# An antibody Fv against a Thermomicrobia shikimate kinase

The target is shikimate kinase from Thermomicrobia, an enzyme that phosphorylates shikimate on the way to the aromatic amino acids. The site combines a helical face, running from Gln76 to Glu84, with strands carrying Tyr51, His53, Leu89 and Asn91. Asp87 and Glu94 lie in adjoining loops.

Target sequence: MKIALVGGCGSGKTTIAAELKRAGHDAYIVGQEHSEVRTLWAVRSPEAVVYLHVTLDAVRERRGEHWPGWLYKKQQQRLKNAYEAADVLVNTAEQTVEESVEAILAMFPGDGDHESSAD

Starting Fv: VH: QVQLQQSGAEVMKPGASVKISCKGTGYSFSLYSIEWVKQRPGHGLERIGEINLYYDTTNYNEKFRGKATFTADKSSKTAYMQLSSLTSEDSAVYYCARPLTPLVKMAYWGQGTSVTVSS VL: DVLMTQTPLSLPVSLGDQASISCRSSQSLVDKDGIKLLEWYLQKPGQSPKLLIYKASNRFSGVPDRFSGSGSGTDFTLKISRVEAEDLGVYYCFQNRHEPFTFGGGTKLEIK

Co-folded model of the target and the binder:
């Protein structure tokens, strides 16, 4: 499934996308938080949109304690349309990467390559 | 598991106001809207509107503008609906509900709150 | 307001029967991306409504595969392949394409 991952800096987009690719999805990240194009997330016609929420505190924990509050707010504004169009909302501030991936895979199961053989 | 727990039944006089609560547990309360629905005996379901806790906005069906007012307290994970200037037409069961995603409005429902308006 | 018309209003069945419930809207419920913004709910006696089907054909978690939704545009159908006692109650369609978002009038599924 072609899945666009959208979220602010520090939301775990790259790591989550990698795990969804291992599960057989065409998962990719979108730099919507850096763009004034309101619907950048829609350009590649994704079959699903996953919104990754992150708090300022979590961003500071992951990207540095001096991460600017004004930048976080600006990114949240740029993400508004992606939130509204999302098929899955994930709170990465309250969940591990593994829990986030499990929530997404519960909605969009991968192919069959993870059936209890090694994992 | 997602749970929405509503306040108990209310018996009210015409002209009074009533405030119904809806406490959401088992999920990230501030990521989702709370939807409000009316059901009168012998009538179907009627959506009153929503409070979006992510953007702190409200949206009402125009029919209920001035009748219903939505508020919330994120720290107690509780949403409220106040009904003002009660009449016998406000006698109903009122439900709160949470979306599955922003495009699927009412996946999880409270148990309902009966409001009876009698002279 | 988008008018949602359900037929029949009452559907008496025997257990094990196939049931079919229709929902028609006064405007198309398909958005610019082809998403069908039509949901089905079941309210069993004495209970809150429960989501069955979203986006016209997707079963919600825990909904048995004997329930199926279909349709597009203004015409939508809910089918139950083999009615069980737990399926009895009132079925509502709901559109969230055009504000104000509206329910159909309901279809009561009952034992004949």
């Amino acid at each position: 499934m072609k899945i666009a991952l959208v979220g602010g800096c520090g939301s775990g987009k790259t790591t989550i996308a990698a795990e969804l690719k291992r599960a057989g999805h065409d998962a990719y990240i979108v730099g919507q938080e850096h763009s004034e194009v309101r619907t950048l997330w829609a350009v590649r016609s994704p079959e699903a949109v996953v919104y990754l929420h992150v708090t300022l505190d979590a961003v500071r924990e992951r990207r540095g304690e001096h991460w600017p509050g004004w930048l976080y707010k600006k990114q949240q504004q740029r993400l508004k349309n992606a939130y509204e169009a999302a098929d899955v909302l994930v709170n990465t501030a309250e969940q591990t990467v593994e829990e986030s991936v499990e929530a997404i895979l519960a909605m969009f199961p991968g192919d069959g390559d993870h059936e209890s053989s090694a994992d | 598991q997602v749970q929405l727990q509503q306040s108990g039944a209310e018996v009210m006089k015409p002209g009074a106001s009533v405030k119904i609560s809806c406490k959401g547990t088992g999920y990230s309360f501030s990521l989702y809207s709370i939807e409000w629905v009316k059901q009168r005996p012998g009538h179907g379901l009627e959506r009153i509107g929503e409070i979006n806790l992510y953007y702190d906005t409200t949206n009402y069906n125009e029919k209920f503008r001035g009748k219903a007012t939505f508020t919330a307290d994120k720290s107690s994970k509780t949403a409220y609906m106040q009904l003002s200037s009660l009449t016998s037409e406000d006698s109903a069961v009122y439900y709160c509900a949470r979306p599955l995603t922003p495009l699927v409005k009412m996946a999880y429902w409270g148990q309902g709150t009966s409001v009876t308006v009698s002279s | 307001d988008v008018l949602m018309t359900q037929t029949p209003l009452s559907l008496p069945v025997s257990l094990g029967d196939q049931a079919s419930i229709s929902c028609r809207s006064s405007q198309s419920l398909v958005d610019k991306d082809g998403i069908k913004l039509l949901e089905w709910y079941l309210q069993k006696p004495g209970q809150s409504p429960k989501l069955l089907i979203y986006k016209a054909s997707n079963r919600f978690s825990g909904v048995p595969d004997r329930f199926s939704g279909s349709g597009s545009g203004t015409d939508f159908t809910l089918k139950i392949s083999r009615v069980e006692a737990e399926d009895l109650g009132v079925y509502y369609c709901f559109q969230n394409r055009h504000e104000p978002f509206t329910f159909g009038g309901g279809t009561k599924l009952e034992i004949k």

Every structure and binding outcome here comes from computation, with nothing measured. Numbering is sequential along each chain. Binder residues are marked VH or VL, and all others belong to the target. Each step is compared with the baseline, the best design so far.

## The heavy-chain loops across the strands and helix

The first swap is VH p.Leu31Tyr, in CDR-H1. The leucine lies against His53, Leu89 and Asn91, with its backbone hydrogen-bonded to Tyr83. With this swap, the complex is predicted to form far less readily. No reliable binding geometry emerges, and a phenol ring may simply be too large here.

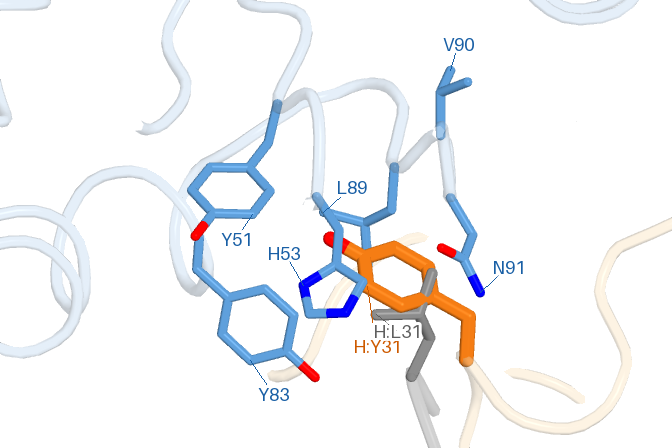
VH p.Leu31Tyr near target His53, Leu89 and Asn91, with the old side chain gray, the new one orange and target residues blue. The close-ups each come from a single predicted structure, whose polar contacts are dashed; the description keeps to bonds found in a majority of the models.

Next comes VH p.Ser28His/p.Leu31Ser/p.Tyr54Trp/p.Leu100Tyr. Besides VH Leu31, this replaces a serine hydrogen-bonded to Asn91 and Glu94, a tyrosine engaging Tyr51, His53, Gln76 and Tyr83, and a leucine grazing Met107. Assuming the binder acquires these swaps, the complex is expected to be much less stable. Its placement becomes uncertain, and no single swap can be blamed.

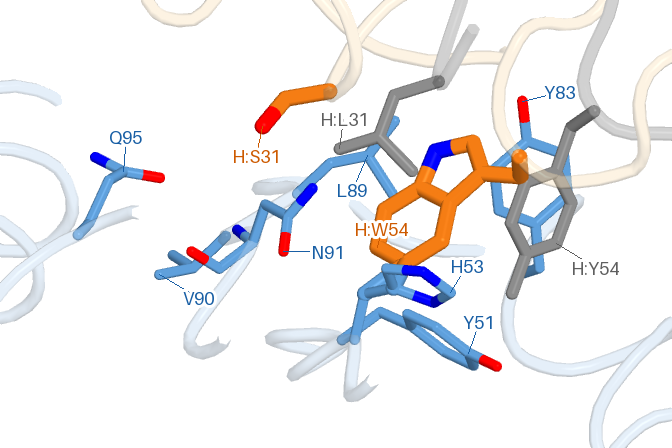
VH p.Tyr54Trp/p.Leu31Ser with target Tyr51, His53, Tyr83 and Leu89.

VH p.Leu103Arg changes a CDR-H3 leucine that only brushes Glu84 and Ala85. If it is made, the binder is predicted to bind better, and this becomes the baseline. The arginine rests on Ala85, while VH Tyr55 gains a hydrogen bond to the Gln76 backbone. A positive charge plausibly suits the neighborhood of Glu84 and Asp87, although it forms no salt bridge.

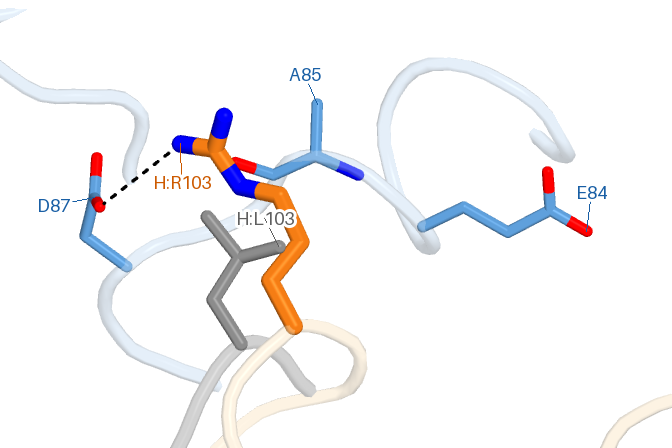
VH p.Leu103Arg with target Glu84, Ala85 and Asp87.

VH p.Tyr54Leu, in CDR-H2, replaces the tyrosine that hydrogen-bonds to Tyr51, His53 and Gln76 and packs against Tyr51, His53 and Tyr83. In the model, the variant seems to bind more strongly than the baseline, and it is carried forward. Leucine keeps the packing on Tyr51 and Tyr83 without those hydrogen bonds. Perhaps a compact aliphatic group fits more comfortably, and the bonds did little to repay the cost of desolvation.

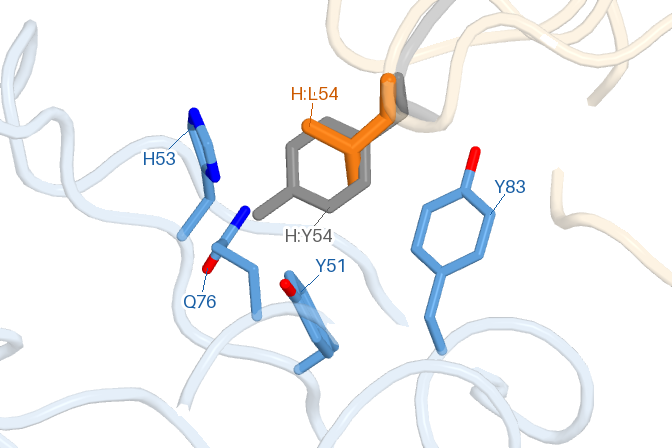
VH p.Tyr54Leu with target Tyr51, His53, Gln76 and Tyr83.

VH p.Leu31Val shortens the side chain lying on His53, Leu89 and Asn91. This makes predicted binding weaker, so leucine stays. Valine keeps the same partners and the backbone bond, and VH Leu54 gains contact with His53, so the contacts do not explain the loss. Given the tyrosine result, the position may need leucine's particular size and shape.

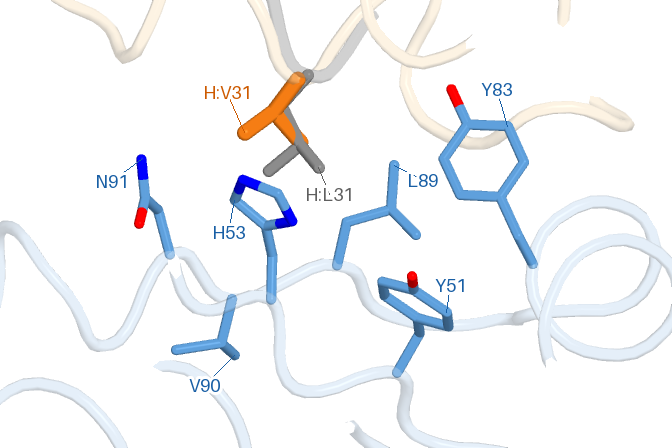
VH p.Leu31Val with target His53, Tyr83, Leu89 and Asn91.

VH p.Leu31Ile/p.Leu54Ser/p.Tyr55Glu/p.Pro102Tyr alters the residues surrounding Tyr83, all of which contact it. VH Tyr55 also holds Gln76 and Lys80, and VH Pro102 touches Glu84 and Leu89. For this variant, predicted binding deteriorates sharply. No dependable pose remains, possibly because so much nonpolar packing is disturbed at once.

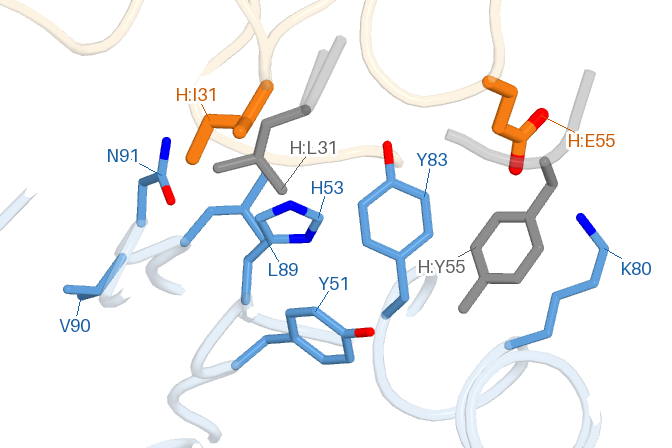
VH p.Leu31Ile/p.Tyr55Glu with target His53, Lys80, Tyr83 and Leu89.

## CDR-H3 and the loop around Asp87

VH p.Pro102Tyr is now made alone, replacing the proline against Tyr83, Glu84 and Leu89. The complex is expected to form about as readily, and the baseline stands. Tyrosine packs only on Glu84, which suggests that the proline's other contacts are dispensable.

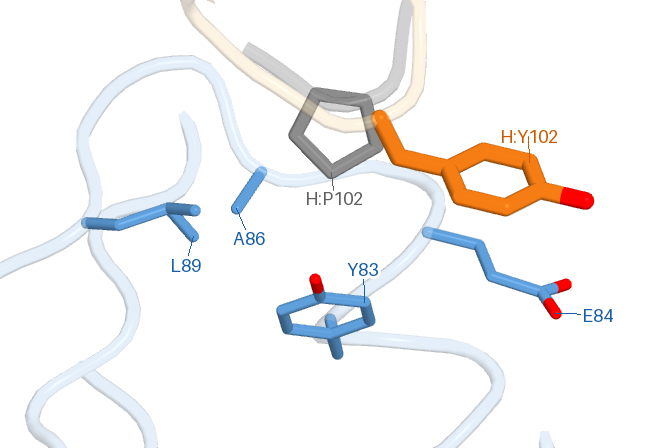
VH p.Pro102Tyr with target Tyr83, Glu84 and Leu89.

The next step combines VH p.Thr101Val/p.Pro102Tyr/p.Met106Phe with VL p.Phe101Leu. The threonine rests on Asp87 and the proline on Tyr83, Glu84 and Leu89, while the other two make no lasting target contact. With these swaps, the modelled complex is more stable, and all four enter the baseline.

VH Val101 spreads across Ala86, Asp87 and Val88, VH Tyr102 meets Glu84, and VH Phe106 and VL Leu101 stay off the target. Exchanging a hydroxyl for a methyl could improve packing on the loop, but changes within the Fv could matter too, and the credit belongs to the set.

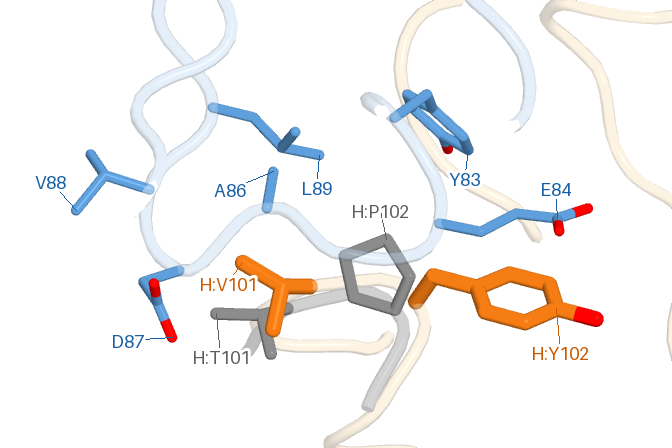
VH p.Thr101Val/p.Pro102Tyr with target Glu84, Ala86, Asp87 and Val88.

## CDR-H1 and CDR-H2 around Tyr83

VH p.Tyr55Ile replaces a tyrosine that lies along Gln76, Lys80 and Tyr83 and hydrogen-bonds to the backbone of the first two. If it is made, the binder is predicted to bind far worse. Isoleucine only grazes Lys80, and VH Leu31 loses its backbone bond to Tyr83. New contacts appear, from VH Leu31 to Val90, VH Asn52 to Tyr83 and VH Leu54 to His53, but evidently do not compensate. The helix probably needs the ring's reach and its hydroxyl.

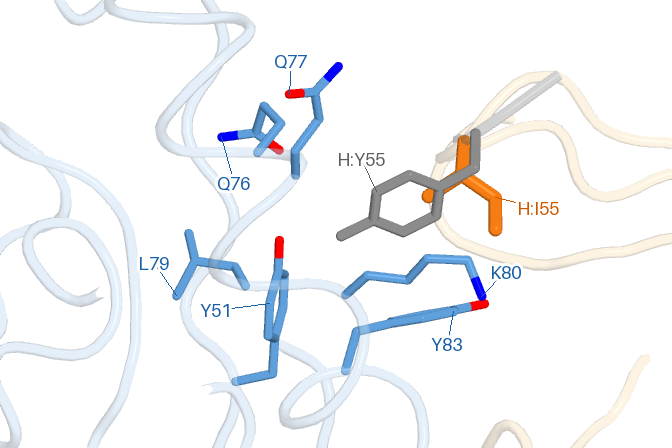
VH p.Tyr55Ile with target Gln76, Lys80 and Tyr83.

VH p.Tyr32Glu changes the CDR-H1 residue resting on Leu89. The variant appears, by prediction, to bind much less strongly than the baseline. It has no trustworthy pose. A carboxylate is presumably a poor partner for leucine, particularly on a surface already bearing acidic residues.

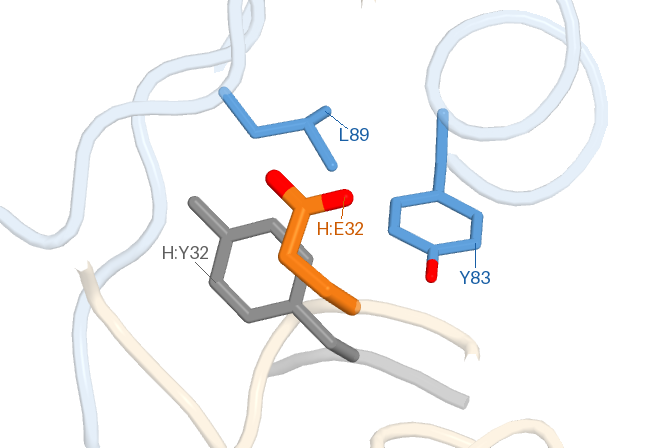
VH p.Tyr32Glu with target Tyr83 and Leu89.

VH p.Leu54Phe replaces a leucine that, in this baseline, packs only on Tyr83. It makes computed binding weaker. The ring touches both Tyr51 and Tyr83, but VH Tyr55 lets go of Gln76 and engages Glu84 instead. Leucine has now outperformed both tyrosine and phenylalanine, which suggests that a ring here compromises the neighboring fit.

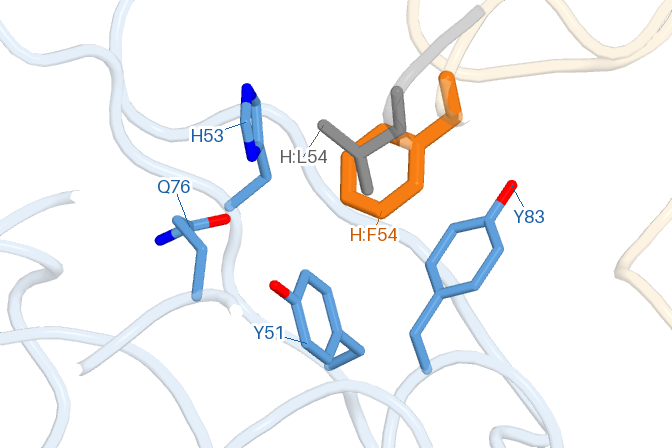
VH p.Leu54Phe with target Tyr51, His53, Gln76 and Tyr83.

VH p.Tyr32Ile again replaces the ring on Leu89. For this variant, predicted binding deteriorates. Isoleucine makes only glancing contact with Tyr83 and Leu89. VH Asn52 gains a hydrogen bond to Tyr83, but VH Ser28 loses its packing on Asn91 and its bond to Glu94. Hydrophobicity alone seems insufficient, and the tyrosine may also help position CDR-H1.

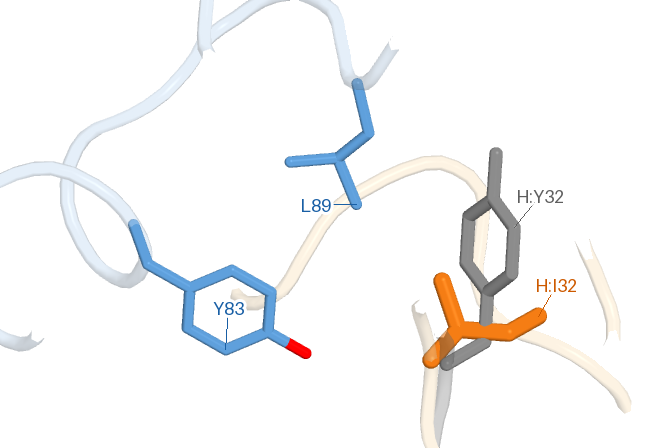
VH p.Tyr32Ile with target Tyr83 and Leu89.

## The edge near Met107

VH p.Leu100Gln changes a CDR-H3 residue that skims Leu89 and Met107. The complex is predicted to form about as readily, so leucine is retained. Glutamine skims the same residues, and such light contact probably makes polarity unimportant.

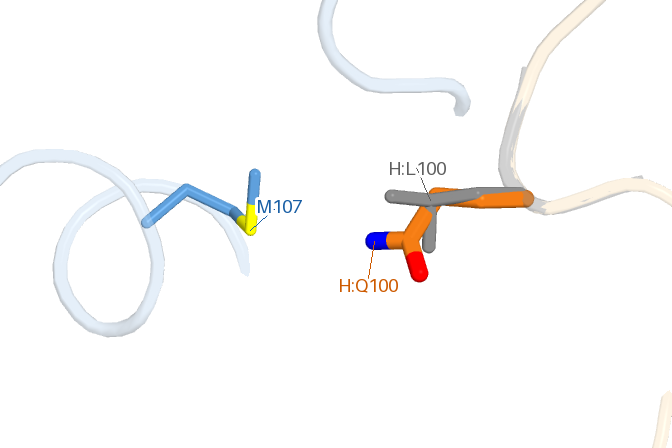
VH p.Leu100Gln with target Met107.

VL p.Tyr54Phe removes the hydroxyl from a framework tyrosine just within reach of Met107. The complex is expected to be about as stable as before, and the swap is not kept. Phenylalanine has no persistent target contact, so the original one likely contributes little.

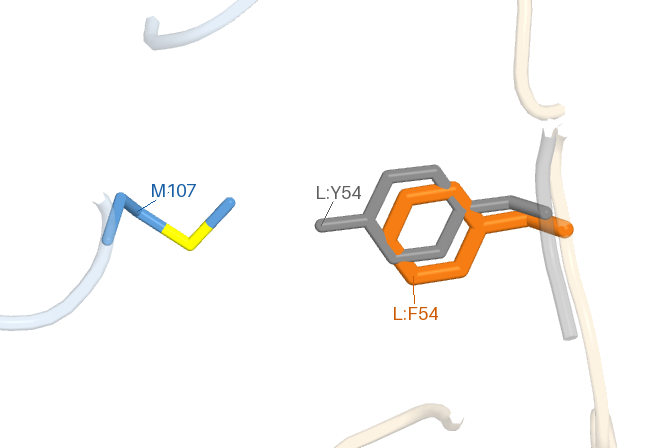
VL p.Tyr54Phe with target Met107.

## The central patch and the Glu84 rim

VH p.Leu31Arg/p.Tyr32Phe/p.Asn52Arg/p.Val101Phe replaces the leucine and tyrosine covering Leu89, an asparagine brushing Tyr83, and the valine on Ala86, Asp87 and Val88. If these swaps are made, the binder is predicted to bind far worse. The model cannot place it with confidence. Added bulk and charge could overwhelm the patch, though the individual effects cannot be separated.

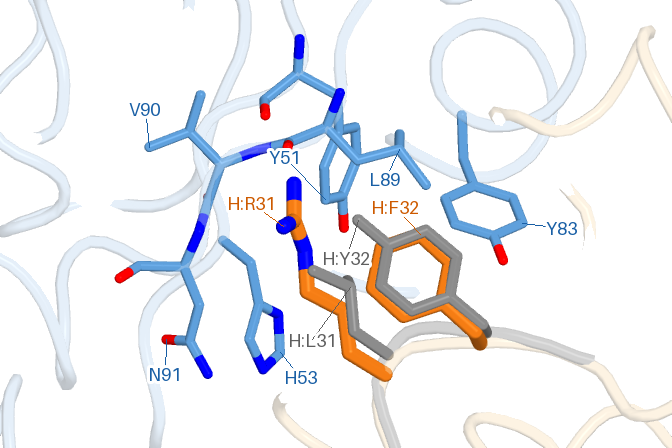
VH p.Leu31Arg/p.Tyr32Phe, laid onto the earlier design's pose, with target His53, Tyr83, Leu89 and Asn91.

VH p.Tyr102Pro reverts the residue resting on Glu84. The variant seems, in the model, to bind about as strongly as the baseline, which keeps its tyrosine. Proline touches Tyr83 and Glu84, while VH Leu31 loses contact with Asn91. The earlier four-swap gain therefore probably comes from among the other three swaps.

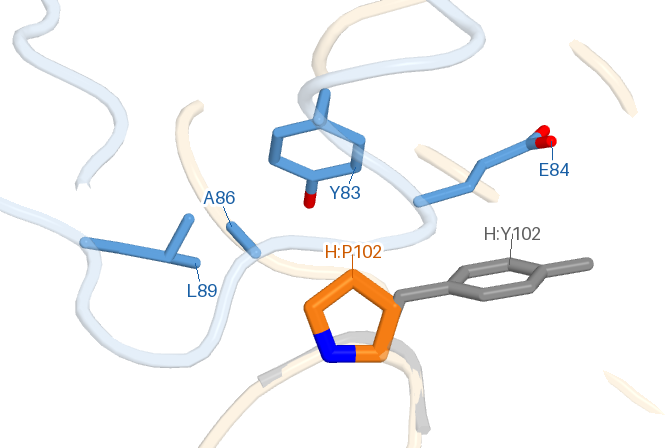
VH p.Tyr102Pro with target Tyr83, Glu84 and Leu89.

VH p.Arg103Lys replaces an arginine that now only brushes Glu84. It makes predicted binding essentially no different, and arginine stays. Lysine is similarly peripheral, while VH Leu54 gains a backbone hydrogen bond to Gln76 and VH Tyr55 reaches Gln77. The tie is consistent with a general benefit from positive charge.

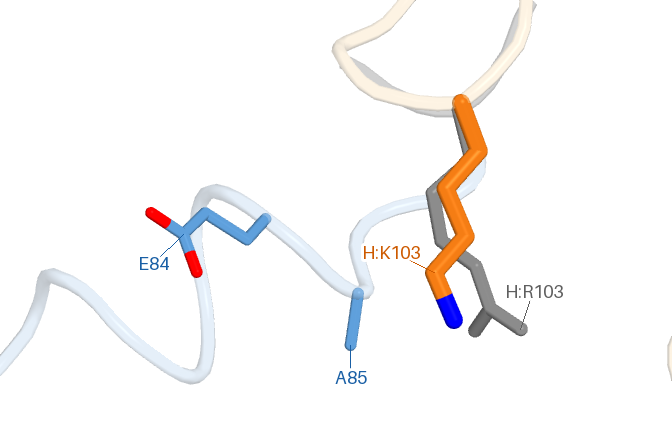
VH p.Arg103Lys with target Glu84 and Ala85.

## The whole interface

The best design carries VH p.Tyr54Leu/p.Thr101Val/p.Pro102Tyr/p.Leu103Arg/p.Met106Phe and VL p.Phe101Leu. It is predicted to bind far better than the starting Fv, with a confidently modelled interface.

Final Fv: VH: QVQLQQSGAEVMKPGASVKISCKGTGYSFSLYSIEWVKQRPGHGLERIGEINLLYDTTNYNEKFRGKATFTADKSSKTAYMQLSSLTSEDSAVYYCARPLVYRVKFAYWGQGTSVTVSS VL: DVLMTQTPLSLPVSLGDQASISCRSSQSLVDKDGIKLLEWYLQKPGQSPKLLIYKASNRFSGVPDRFSGSGSGTDFTLKISRVEAEDLGVYYCFQNRHEPLTFGGGTKLEIK

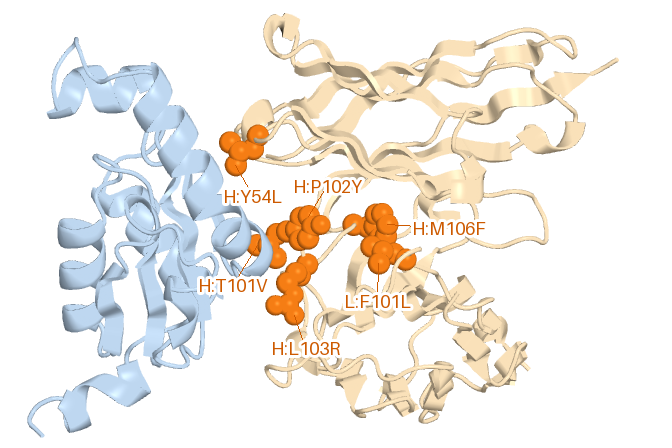
The final complex, with the target pale blue, the binder pale orange and side chains that differ from the start as orange spheres.

The predictions favor a closely fitted cover over Tyr83 and Leu89. That means leucine at VH 31, tyrosine at VH 32, leucine at VH 54, and tyrosine at VH 55 to reach the helix backbone at Gln76 and Lys80. At the edges, the best model retains the hydrogen bonds from VH Ser28 to Asn91 and Glu94 and the salt bridge from VL Lys55 to Asp87, though neither residue is tested alone.

They also favor a basic residue at VH 103, and valine at VH 101 as part of a set with VH Phe106 and VL Leu101. VH 100, VH 102 and VL 54 tolerate the alternatives tried. They argue against tyrosine or valine at VH 31, an acid or isoleucine at VH 32, a ring at VH 54, isoleucine at VH 55, and reshaping several central residues at once.